Editing a nanobody against a DUF488 family protein

The target is a DUF488 family protein from Muribaculaceae: MKIYTSYFGNAKALAKEGIKIVSIACWQPRFLSVPVVMSDVAPTPWMVKKASHQQYLDAYRQILSRLDPYEFIERLERTCGGSDVALCCYEKPDDFCHRHLLAQYLTQQTGVEIKEFVSTPPAPKKPEKIEPPSLFDDL

The starting nanobody, numbered sequentially along its chain: QVQLVESGGGLVQSGDSLRLSCTASGRTSSLFVMGWYRQAPGKRRELVADIVRGGYTDYADSVKGRFTISRDNTKDTVYLQMNSLKPEDTAVYYCNARKYASDVDYWGKGTQVTVSS

Here is the predicted structure of the unmutated complex.
Amino acid sequence: MKIYTSYFGNAKALAKEGIKIVSIACWQPRFLSVPVVMSDVAPTPWMVKKASHQQYLDAYRQILSRLDPYEFIERLERTCGGSDVALCCYEKPDDFCHRHLLAQYLTQQTGVEIKEFVSTPPAPKKPEKIEPPSLFDDL
Amino acid sequence: QVQLVESGGGLVQSGDSLRLSCTASGRTSSLFVMGWYRQAPGKRRELVADIVRGGYTDYADSVKGRFTISRDNTKDTVYLQMNSLKPEDTAVYYCNARKYASDVDYWGKGTQVTVSS
């Protein structure tokens, strides 16, 4: 089982590679069916809506301090049937997101390499024959 | 570098409806929470309703069942449908937006809502 980080906007690329989405978001996207949710590593509503950046970091360290990293990886494997997985939230790769803090913690504690998923660049194509992100997707 | 522009305020009578709109421009893709606050004269600014990128909503108790917040991410616009308006709803209504895990809030200039009895 390979473990990646990614974001919900990358769902089609993940599906193409057979990678299962595991949501670690506080709220699930309305326009994407997310079969697996790991809410114990999600930020709280207060963290997302009201906390300062430093308060967010401190609160997320507390969430991670209570996490058994080996149990979490075992739970991913058990829940996803041994498939490759992507730990997903909403933020694009260059934006701050707790998924990168979680990945760093898991790697530090277990030695498992976890990287942001990089899709193969699409083949050169005619303008806009690929479906846009779904008209109902949250961009 | 986000600008918020409200519209839809006005003078109405008790029991009437209004719909407020707020359109965001600039670097809007990072906005996670959008919402509406209001401030009546001599009172603190209070949350009316907010909505996150995933579509989940919160409301102040005083507006539950009467107000509905919605968000169109393709237009970078948040709406507040205000039904069964009361004189107590009289305030300046401000649009607010916030980036995920950020110290930076963005505010509109506000739109006046006045409800006469």
């Amino acid at each position: 089982m390979k473990i990646y980080t990614s974001y919900f906007g990358n769902a089609k690329a993940l599906a193409k590679e057979g990678i299962k989405i595991v949501s670690i978001a506080c709220w699930q996207p309305r326009f994407l069916s997310v079969p697996v949710v790991m809410s114990d590593v999600a930020p709280t509503p207060w963290m997302v809506k009201k906390a300062s950046h430093q308060q967010y970091l401190d609160a997320y360290r507390q969430i991670l301090s209570r996490l058994d990293p080996y149990e979490f990886i075992e739970r991913l494997e058990r829940t996803c049937g041994g498939s490759d997985v992507a730990l997903c939230c909403y933020e694009k790769p260059d934006d701050f997101c707790h998924r990168h803090l979680l990945a760093q913690y898991l790697t530090q504690q277990t030695g498992v390499e976890i990287k942001e998923f990089v899709s193969t660049p699409p083949a050169p194509k005619k303008p806009e024959k690929i479906e846009p992100p779904s008209l109902f997707d949250d961009l | 570098q986000v600008q918020l522009v409200e519209s839809g305020g006005g003078l109405v009578q008790s029991g009437d409806s209004l719909r407020l709109s707020c359109t965001a421009s600039g670097r809007t893709s990072s906005l996670f929470v959008m919402g509406w606050y209001r401030q009546a004269p001599g009172k603190r600014r209070e949350l009316v309703a907010d909505i996150v990128r995933g579509g989940y909503t919160d409301y102040a108790d005083s507006v539950k069942g009467r107000f509905t917040i919605s968000r169109d991410n393709t237009k970078d616009t948040v709406y507040l449908q205000m039904n069964s308006l009361k004189p107590e709803d009289t305030a300046v209504y401000y649009c607010n937006a916030r980036k995920y895990a950020s110290d930076v809030d963005y505010w509109g200039k506000g739109t006046q809502v006045t409800v006469s009895s």

All structures here are predicted, and every verdict on binding is computed from them rather than measured.

Problem: The first mutant carries D58V and R98K. The binder's Asp58, in CDR2, forms a salt bridge with target Lys49, while its CDR3 Arg98 hydrogen-bonds to the backbone of target Lys49, Lys50 and Ala51. What do the edits do?

Solution: They are predicted to diminish binding sharply, leaving no reliable pose. Valine cannot form a salt bridge, and lysine probably cannot span the backbone as arginine's broad tip does.

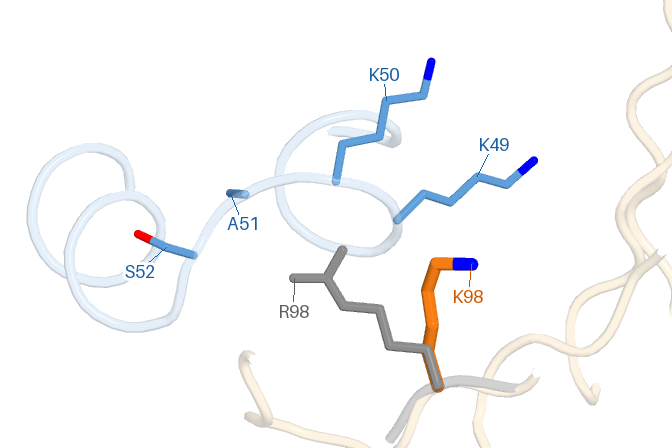
R98K overlaid on the earlier pose near target Lys49, Lys50 and Ala51, with the old side chain gray, the new one orange and target residues blue. These views use one predicted model apiece and draw its polar contacts as dashes; a bond that most other predictions lack is treated as absent in the text.

Problem: The binder's Arg53, in CDR2, rests against target Tyr90, and its CDR3 Ser102 grazes target Ala51. How does R53N with S102M fare?

Solution: Predicted binding diminishes, and the placement becomes uncertain. Asparagine may be too short to cover Tyr90, though methionine could also be responsible. The starting design stays.

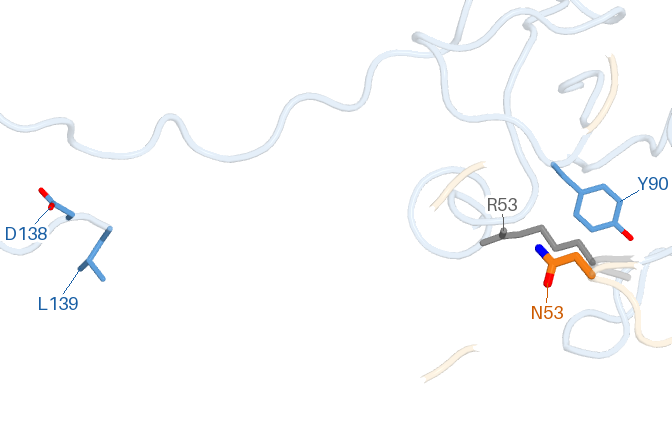
R53N with target Tyr90, Asp138 and Leu139.

Problem: In the binder's CDR1, Ser30 has no stable contact and Phe32 lies against target Trp27, Val48 and Tyr90. Its CDR2 Gly55 brushes target Arg30. What follows from S30K, F32V and G55R?

Solution: This mutant is predicted to boost binding, and all three edits carry forward. Binder Lys30 forms a salt bridge with target Asp95, Arg55 lies along target Arg30, and Val32 only skims target Val48. The pose shifts, pairing binder Arg53 with target Glu91 and letting binder Tyr56 hydrogen-bond to the backbone of target Gln28. The new charge pairs may outweigh the lost aromatic contact, but no edit is tested alone.

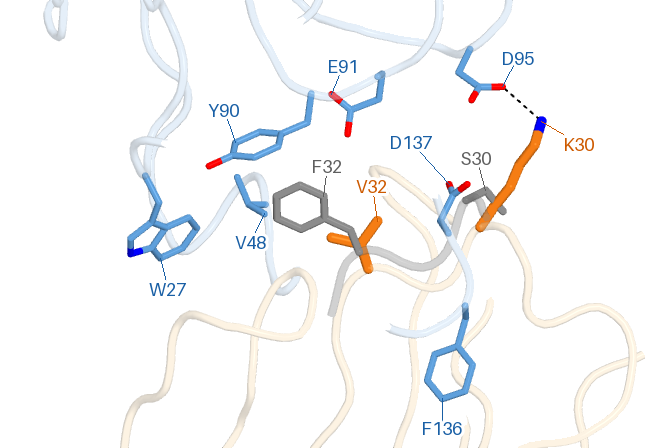
F32V and S30K with target Trp27, Val48, Tyr90 and Asp95.

Problem: In CDR3, binder Ala101 sits against target Tyr56 and Phe96 and hydrogen-bonds through its backbone to target His53. Binder Asp103 bonds to the backbone of that histidine. What about A101I and D103S?

Solution: The pair is predicted to diminish binding greatly. Ile101 touches target His53, Tyr56 and Phe96, and Ser103 meets target Ser52, but the hydrogen bonds to His53 vanish and binder Tyr100 leaves Phe96. The extra bulk may push the loop out of position.

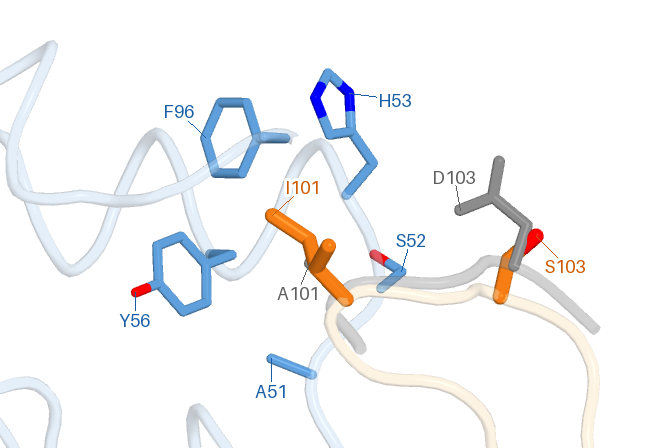
A101I and D103S with target Ser52, His53, Tyr56 and Phe96.

Problem: Binder Arg53 now contacts target Tyr90 and Glu91, and binder Arg55 lies along target Arg30. What happens with R53Y and R55S?

Solution: Predicted binding gets a boost, making this the best design so far. In a shifted pose, Tyr53 nestles against target Trp27, Tyr90 and Glu91, hydrogen-bonding to the glutamate. Ser55 keeps contact with target Arg30. Tyrosine plausibly suits this patch because it offers a ring to the aromatic residues and a hydroxyl to the acid.

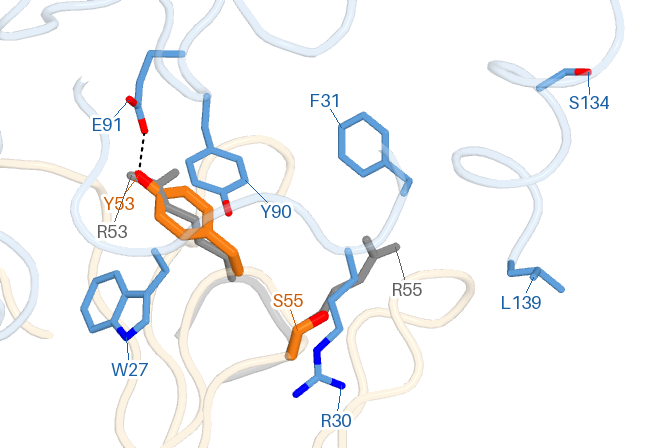
R53Y and R55S with target Trp27, Arg30, Tyr90 and Glu91.

Problem: With binder Tyr53 against target Trp27, Tyr90 and Glu91, and binder Ser55 beside target Arg30, what do Y53R and S55G do?

Solution: They are predicted to diminish binding. Arg53 regains the Glu91 salt bridge but misses Trp27, while Gly55 bonds through its backbone to target Arg30. The pose moves, and binder Tyr56 loses its hold on target Gln28 and Arg30. The salt bridge seems a poor trade for these contacts.

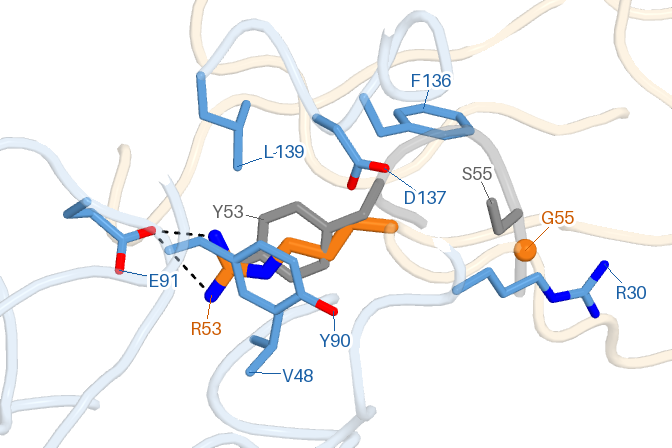
Y53R and S55G with target Arg30, Tyr90 and Glu91.

Problem: Binder Val32 lightly touches target Val48 and Glu91, and binder Tyr53 occupies the neighboring aromatic patch. How does V32F with Y53R compare?

Solution: A steep drop in binding is predicted, with no dependable pose. Losing the tyrosine probably contributes, but the starting design holds a pose with both Phe32 and Arg53, so the size of the drop is unexplained.

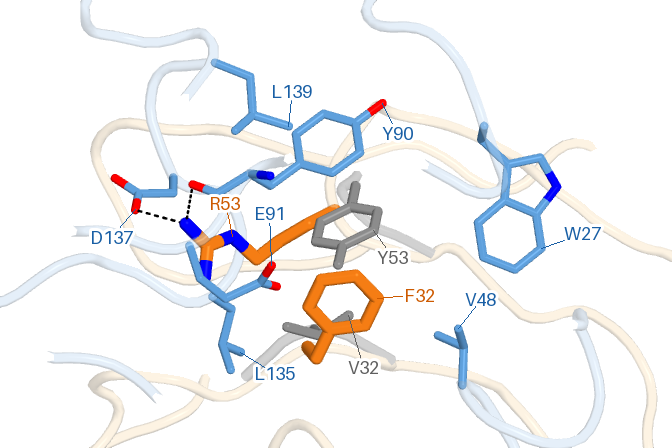
Y53R and V32F with target Trp27, Val48, Tyr90 and Glu91.

Problem: Binder Leu31, in CDR1, has no lasting target contact, and binder Ser55 touches target Arg30. What comes of L31I and S55R?

Solution: Together they are predicted to boost binding, and both are kept. Ile31 still makes no regular contact, and Arg55 puts a positive charge near target Arg30, which would normally be unfavorable. Binder Tyr56 trades its contact with Arg30 for a hydrogen bond to target Tyr90. That bond may help, but the contacts do not clearly explain the gain.

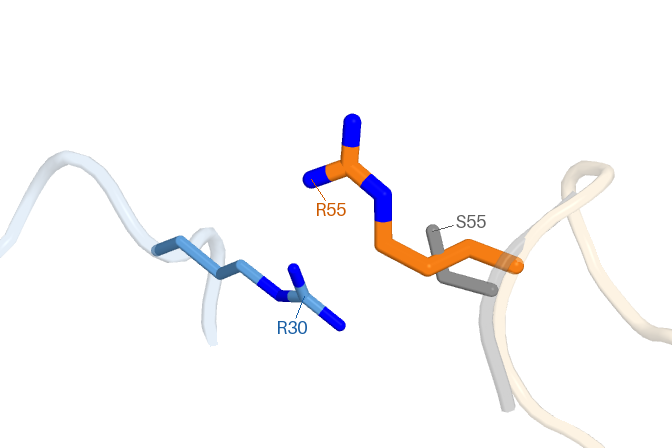
S55R with target Arg30.

Problem: Binder Tyr56 rests on target Trp27 and hydrogen-bonds to target Tyr90 and the Gln28 backbone. Binder Arg98 grips the target backbone from Lys49 to Ala51. What do Y56R and R98M change?

Solution: They are predicted to diminish binding severely, and no trustworthy pose emerges. Methionine's side chain cannot donate hydrogen bonds, and arginine is probably a poor substitute for the ring on Trp27.

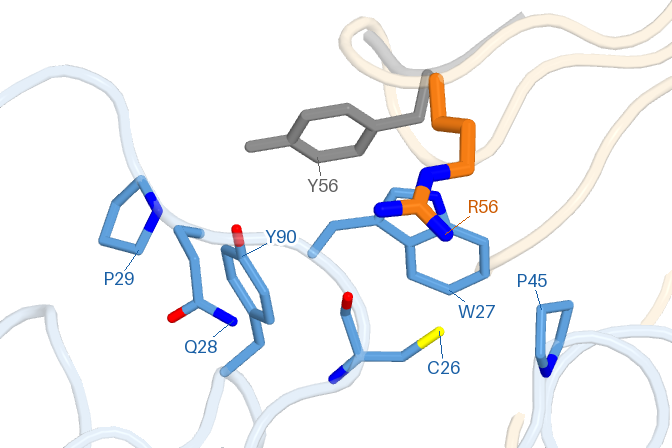
Y56R overlaid on the earlier pose near target Trp27, Gln28 and Tyr90.

Problem: Binder Val33, in CDR1, touches target Lys49. In CDR2, binder Val52 touches target Trp27 and Lys49, and binder Tyr56 also meets Trp27. What is the effect of V33I, V52F and Y56L?

Solution: Predicted binding falls a long way, without a settled pose. Larger residues at 33 and 52 may crowd the site, while leucine lacks tyrosine's ring and hydroxyl.

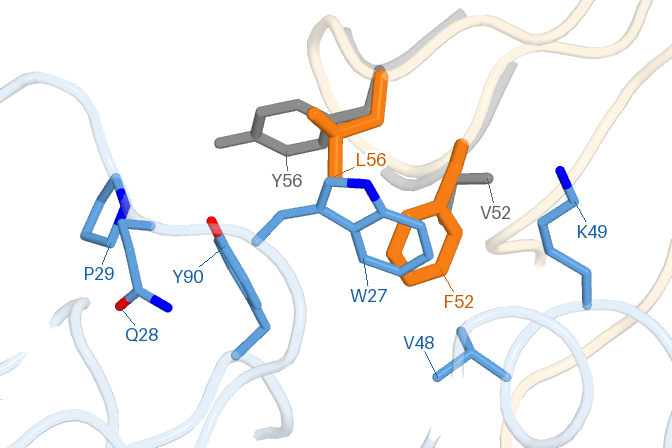
Y56L and V52F overlaid on the earlier pose near target Trp27, Lys49 and Tyr90.

Problem: Binder Tyr56 and Arg98 hydrogen-bond to the target backbone, while binder Ser102 just brushes target Ala51, Ser52 and His53. How do Y56I, R98T and S102D fare?

Solution: This combination is predicted to diminish binding heavily, and its placement is unresolved. Isoleucine cannot make tyrosine's side-chain hydrogen bonds, and threonine is likely too short to replace arginine. The aspartate's part is unknown.

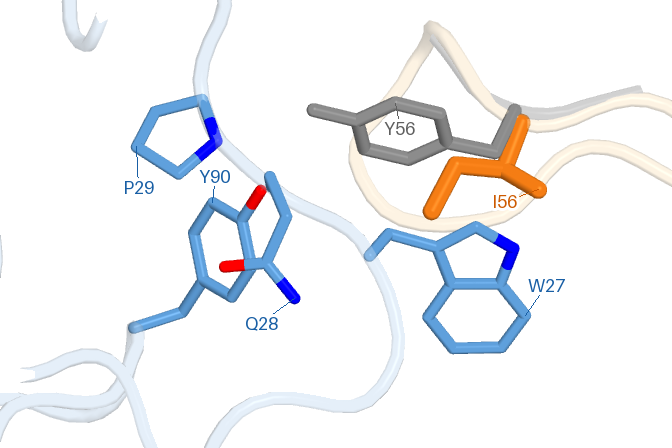
Y56I overlaid on the earlier pose near target Trp27, Gln28 and Tyr90.

Problem: Binder Tyr53 contacts target Trp27, Val48, Tyr90 and Glu91, and binder Asp58 pairs with target Lys49. What about Y53E and D58V?

Solution: Much diminished binding is predicted, with no credible pose. Glutamate would bring a negative charge up to Glu91, and valine removes a partner for Lys49. Either could be costly.

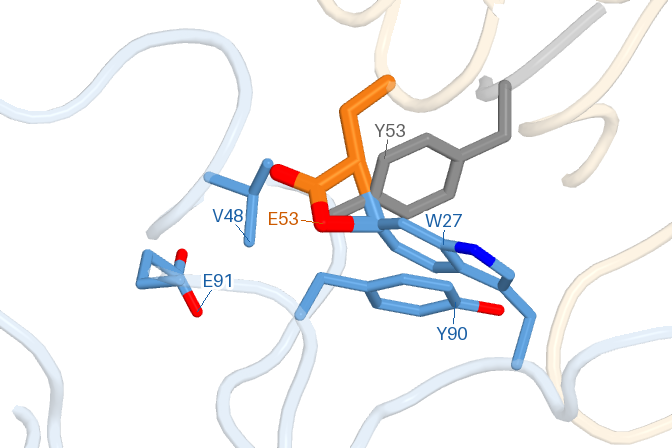
Y53E with target Trp27, Val48, Tyr90 and Glu91.

Problem: Y53D, D58E and S102N replace the binder's tyrosine beside target Glu91, its aspartate at target Lys49 and its serine near target Ser52. What is the result?

Solution: The edits are predicted to diminish binding substantially, again leaving the pose in doubt. Position 58 stays negative, so suspicion falls on the acid replacing a ring near Glu91, although the other edits are not cleared.

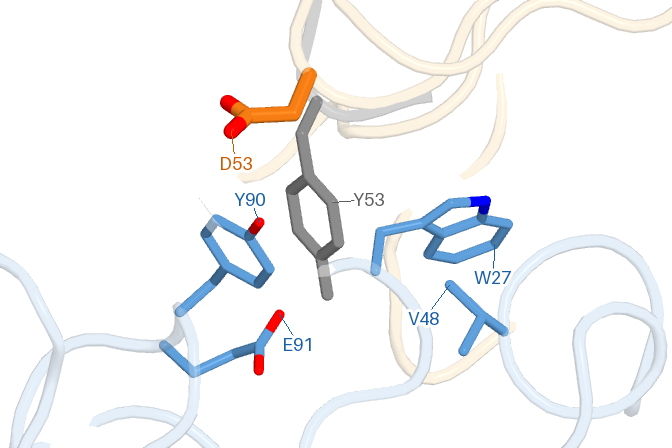
Y53D overlaid on the earlier pose near target Trp27, Tyr90 and Glu91.

Problem: Binder Tyr100, in CDR3, fits among target Val48, Tyr56, Glu91 and Phe96, hydrogen-bonding to that tyrosine. Binder Arg98 holds the target backbone around Lys50. What do R98N and Y100L do?

Solution: They are predicted to diminish binding drastically. The nanobody docks differently, with Asn98 at target Trp27 and Arg30, and Leu100 against target Cys26 and Pro45. The shorter side chains apparently cannot hold CDR3 in its former site.

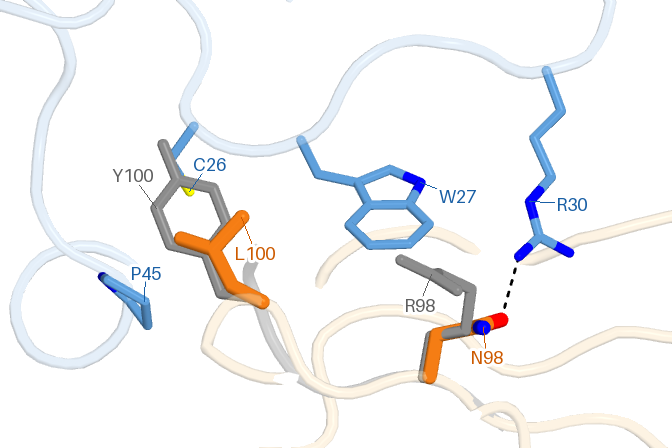
Y100L and R98N near target Cys26, Trp27, Arg30 and Pro45, with the old binder overlaid on the new pose.

Problem: Binder Tyr53 and Tyr56 both lean on target Trp27, and binder Arg98 bonds to the target backbone around Lys50. What follows from Y53G, Y56S and R98H?

Solution: The prediction is a large loss of binding, with no convincing pose. Both rings are gone from Trp27, and histidine lacks arginine's reach, so several losses probably add up.

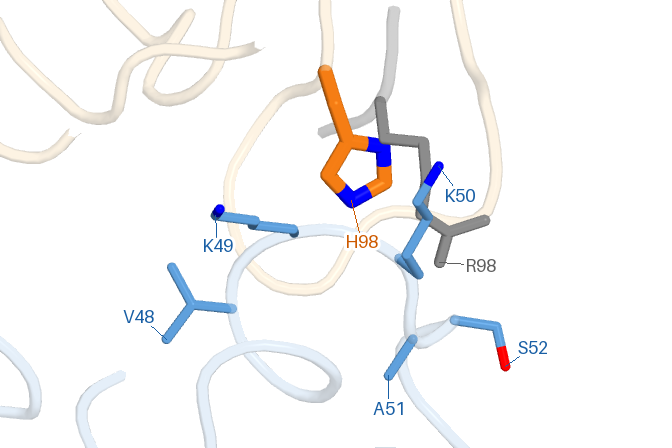
R98H with target Lys49, Lys50 and Ala51.

Problem: Binder Tyr100 and Ala101 both touch target Tyr56 and Phe96, and Tyr100 also meets target Glu91. How does Y100E with A101V turn out?

Solution: Predicted binding diminishes steeply. Glu100 sits near the like charges of target Glu91 and Asp95, while Val101 keeps only the Phe96 contact and loses the backbone bond to target His53. Repulsion and an unfilled aromatic pocket are likely causes.

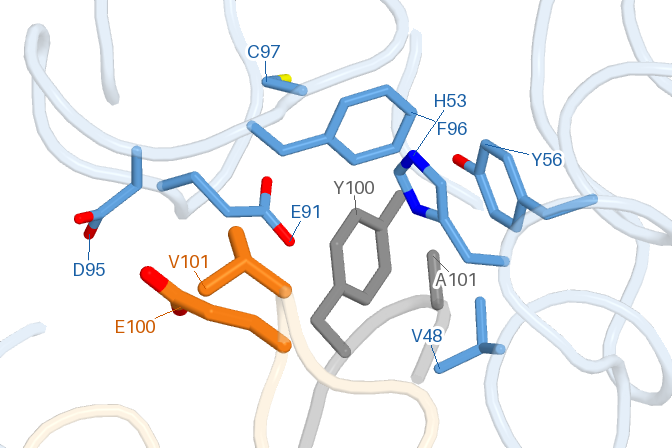
Y100E and A101V with target His53, Tyr56, Glu91, Asp95 and Phe96.

Problem: Binder Tyr56 hydrogen-bonds to target Gln28 and Tyr90. Binder Tyr100 bonds to target Tyr56, which binder Ala101 also touches. What do Y56F, Y100F and A101G do?

Solution: They are predicted to diminish binding. Both phenylalanines keep the ring contacts but lose the hydrogen bonds. Gly101 retains its backbone bond to target His53 but leaves target Tyr56 and Phe96. The missing hydroxyls and methyl group may all matter.

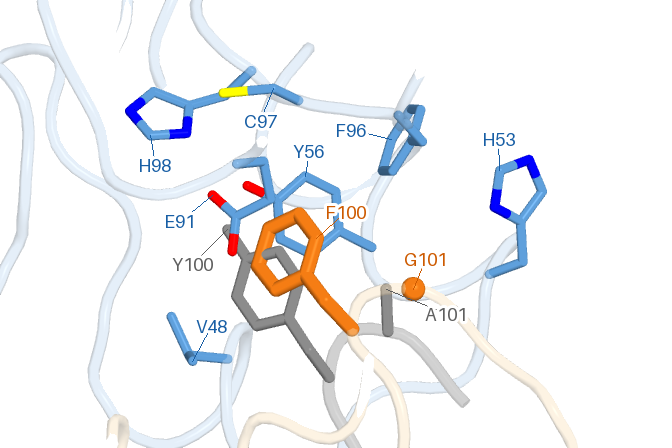
Y100F and A101G with target His53, Tyr56 and Phe96.

Problem: Binder Tyr100 hydrogen-bonds to target Tyr56, while binder Val104, also in CDR3, has no consistent contact. What happens with Y100F and V104S?

Solution: This mutant is also predicted to diminish binding. Phe100 fills the same pocket without the hydrogen bond, and Ser104 stays clear of the target. The lost hydroxyl is the likelier cause, though serine could affect the loop's shape.

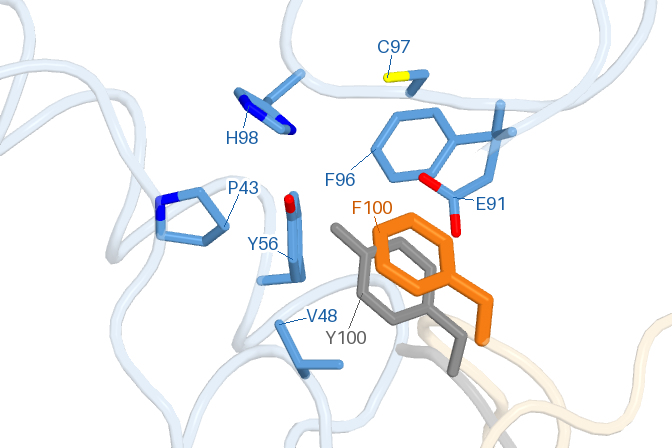
Y100F with target Val48, Tyr56, Glu91 and Phe96.

The best design overall is the mutant that adds L31I and S55R. Relative to the start it carries S30K, L31I, F32V, R53Y and G55R, which together are predicted to boost binding greatly, with a confidently modelled interface.

Its sequence is: QVQLVESGGGLVQSGDSLRLSCTASGRTSKIVVMGWYRQAPGKRRELVADIVYGRYTDYADSVKGRFTISRDNTKDTVYLQMNSLKPEDTAVYYCNARKYASDVDYWGKGTQVTVSS

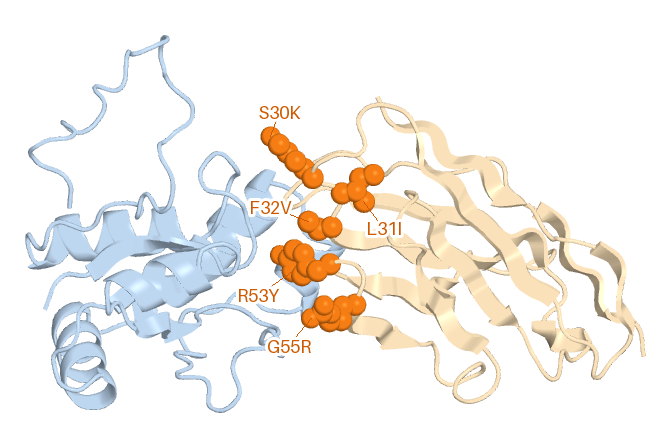
The final complex, with the target pale blue, the binder pale orange and side chains that differ from the start as orange spheres.

For this target, the predictions favor tyrosines at binder positions 53, 56 and 100. The first two cover target Trp27 and hydrogen-bond to Glu91, Tyr90 and the Gln28 backbone, while the third fills the pocket by target Tyr56 and Phe96. Around target Lys49, they favor binder Asp50 and Asp58 for salt bridges, compact valines at 33 and 52, and Arg98 to hold the backbone. Binder Ala101 and Asp103 secure target His53, and binder Lys30, which arrives alongside the smaller Val32, pairs with target Asp95.

The predictions argue against acids at binder positions 53 and 100, extra bulk at 52 and 101, losing the tyrosine hydroxyls, and replacing Arg98. Since every mutant combines edits, these preferences are inferred from patterns rather than established one residue at a time.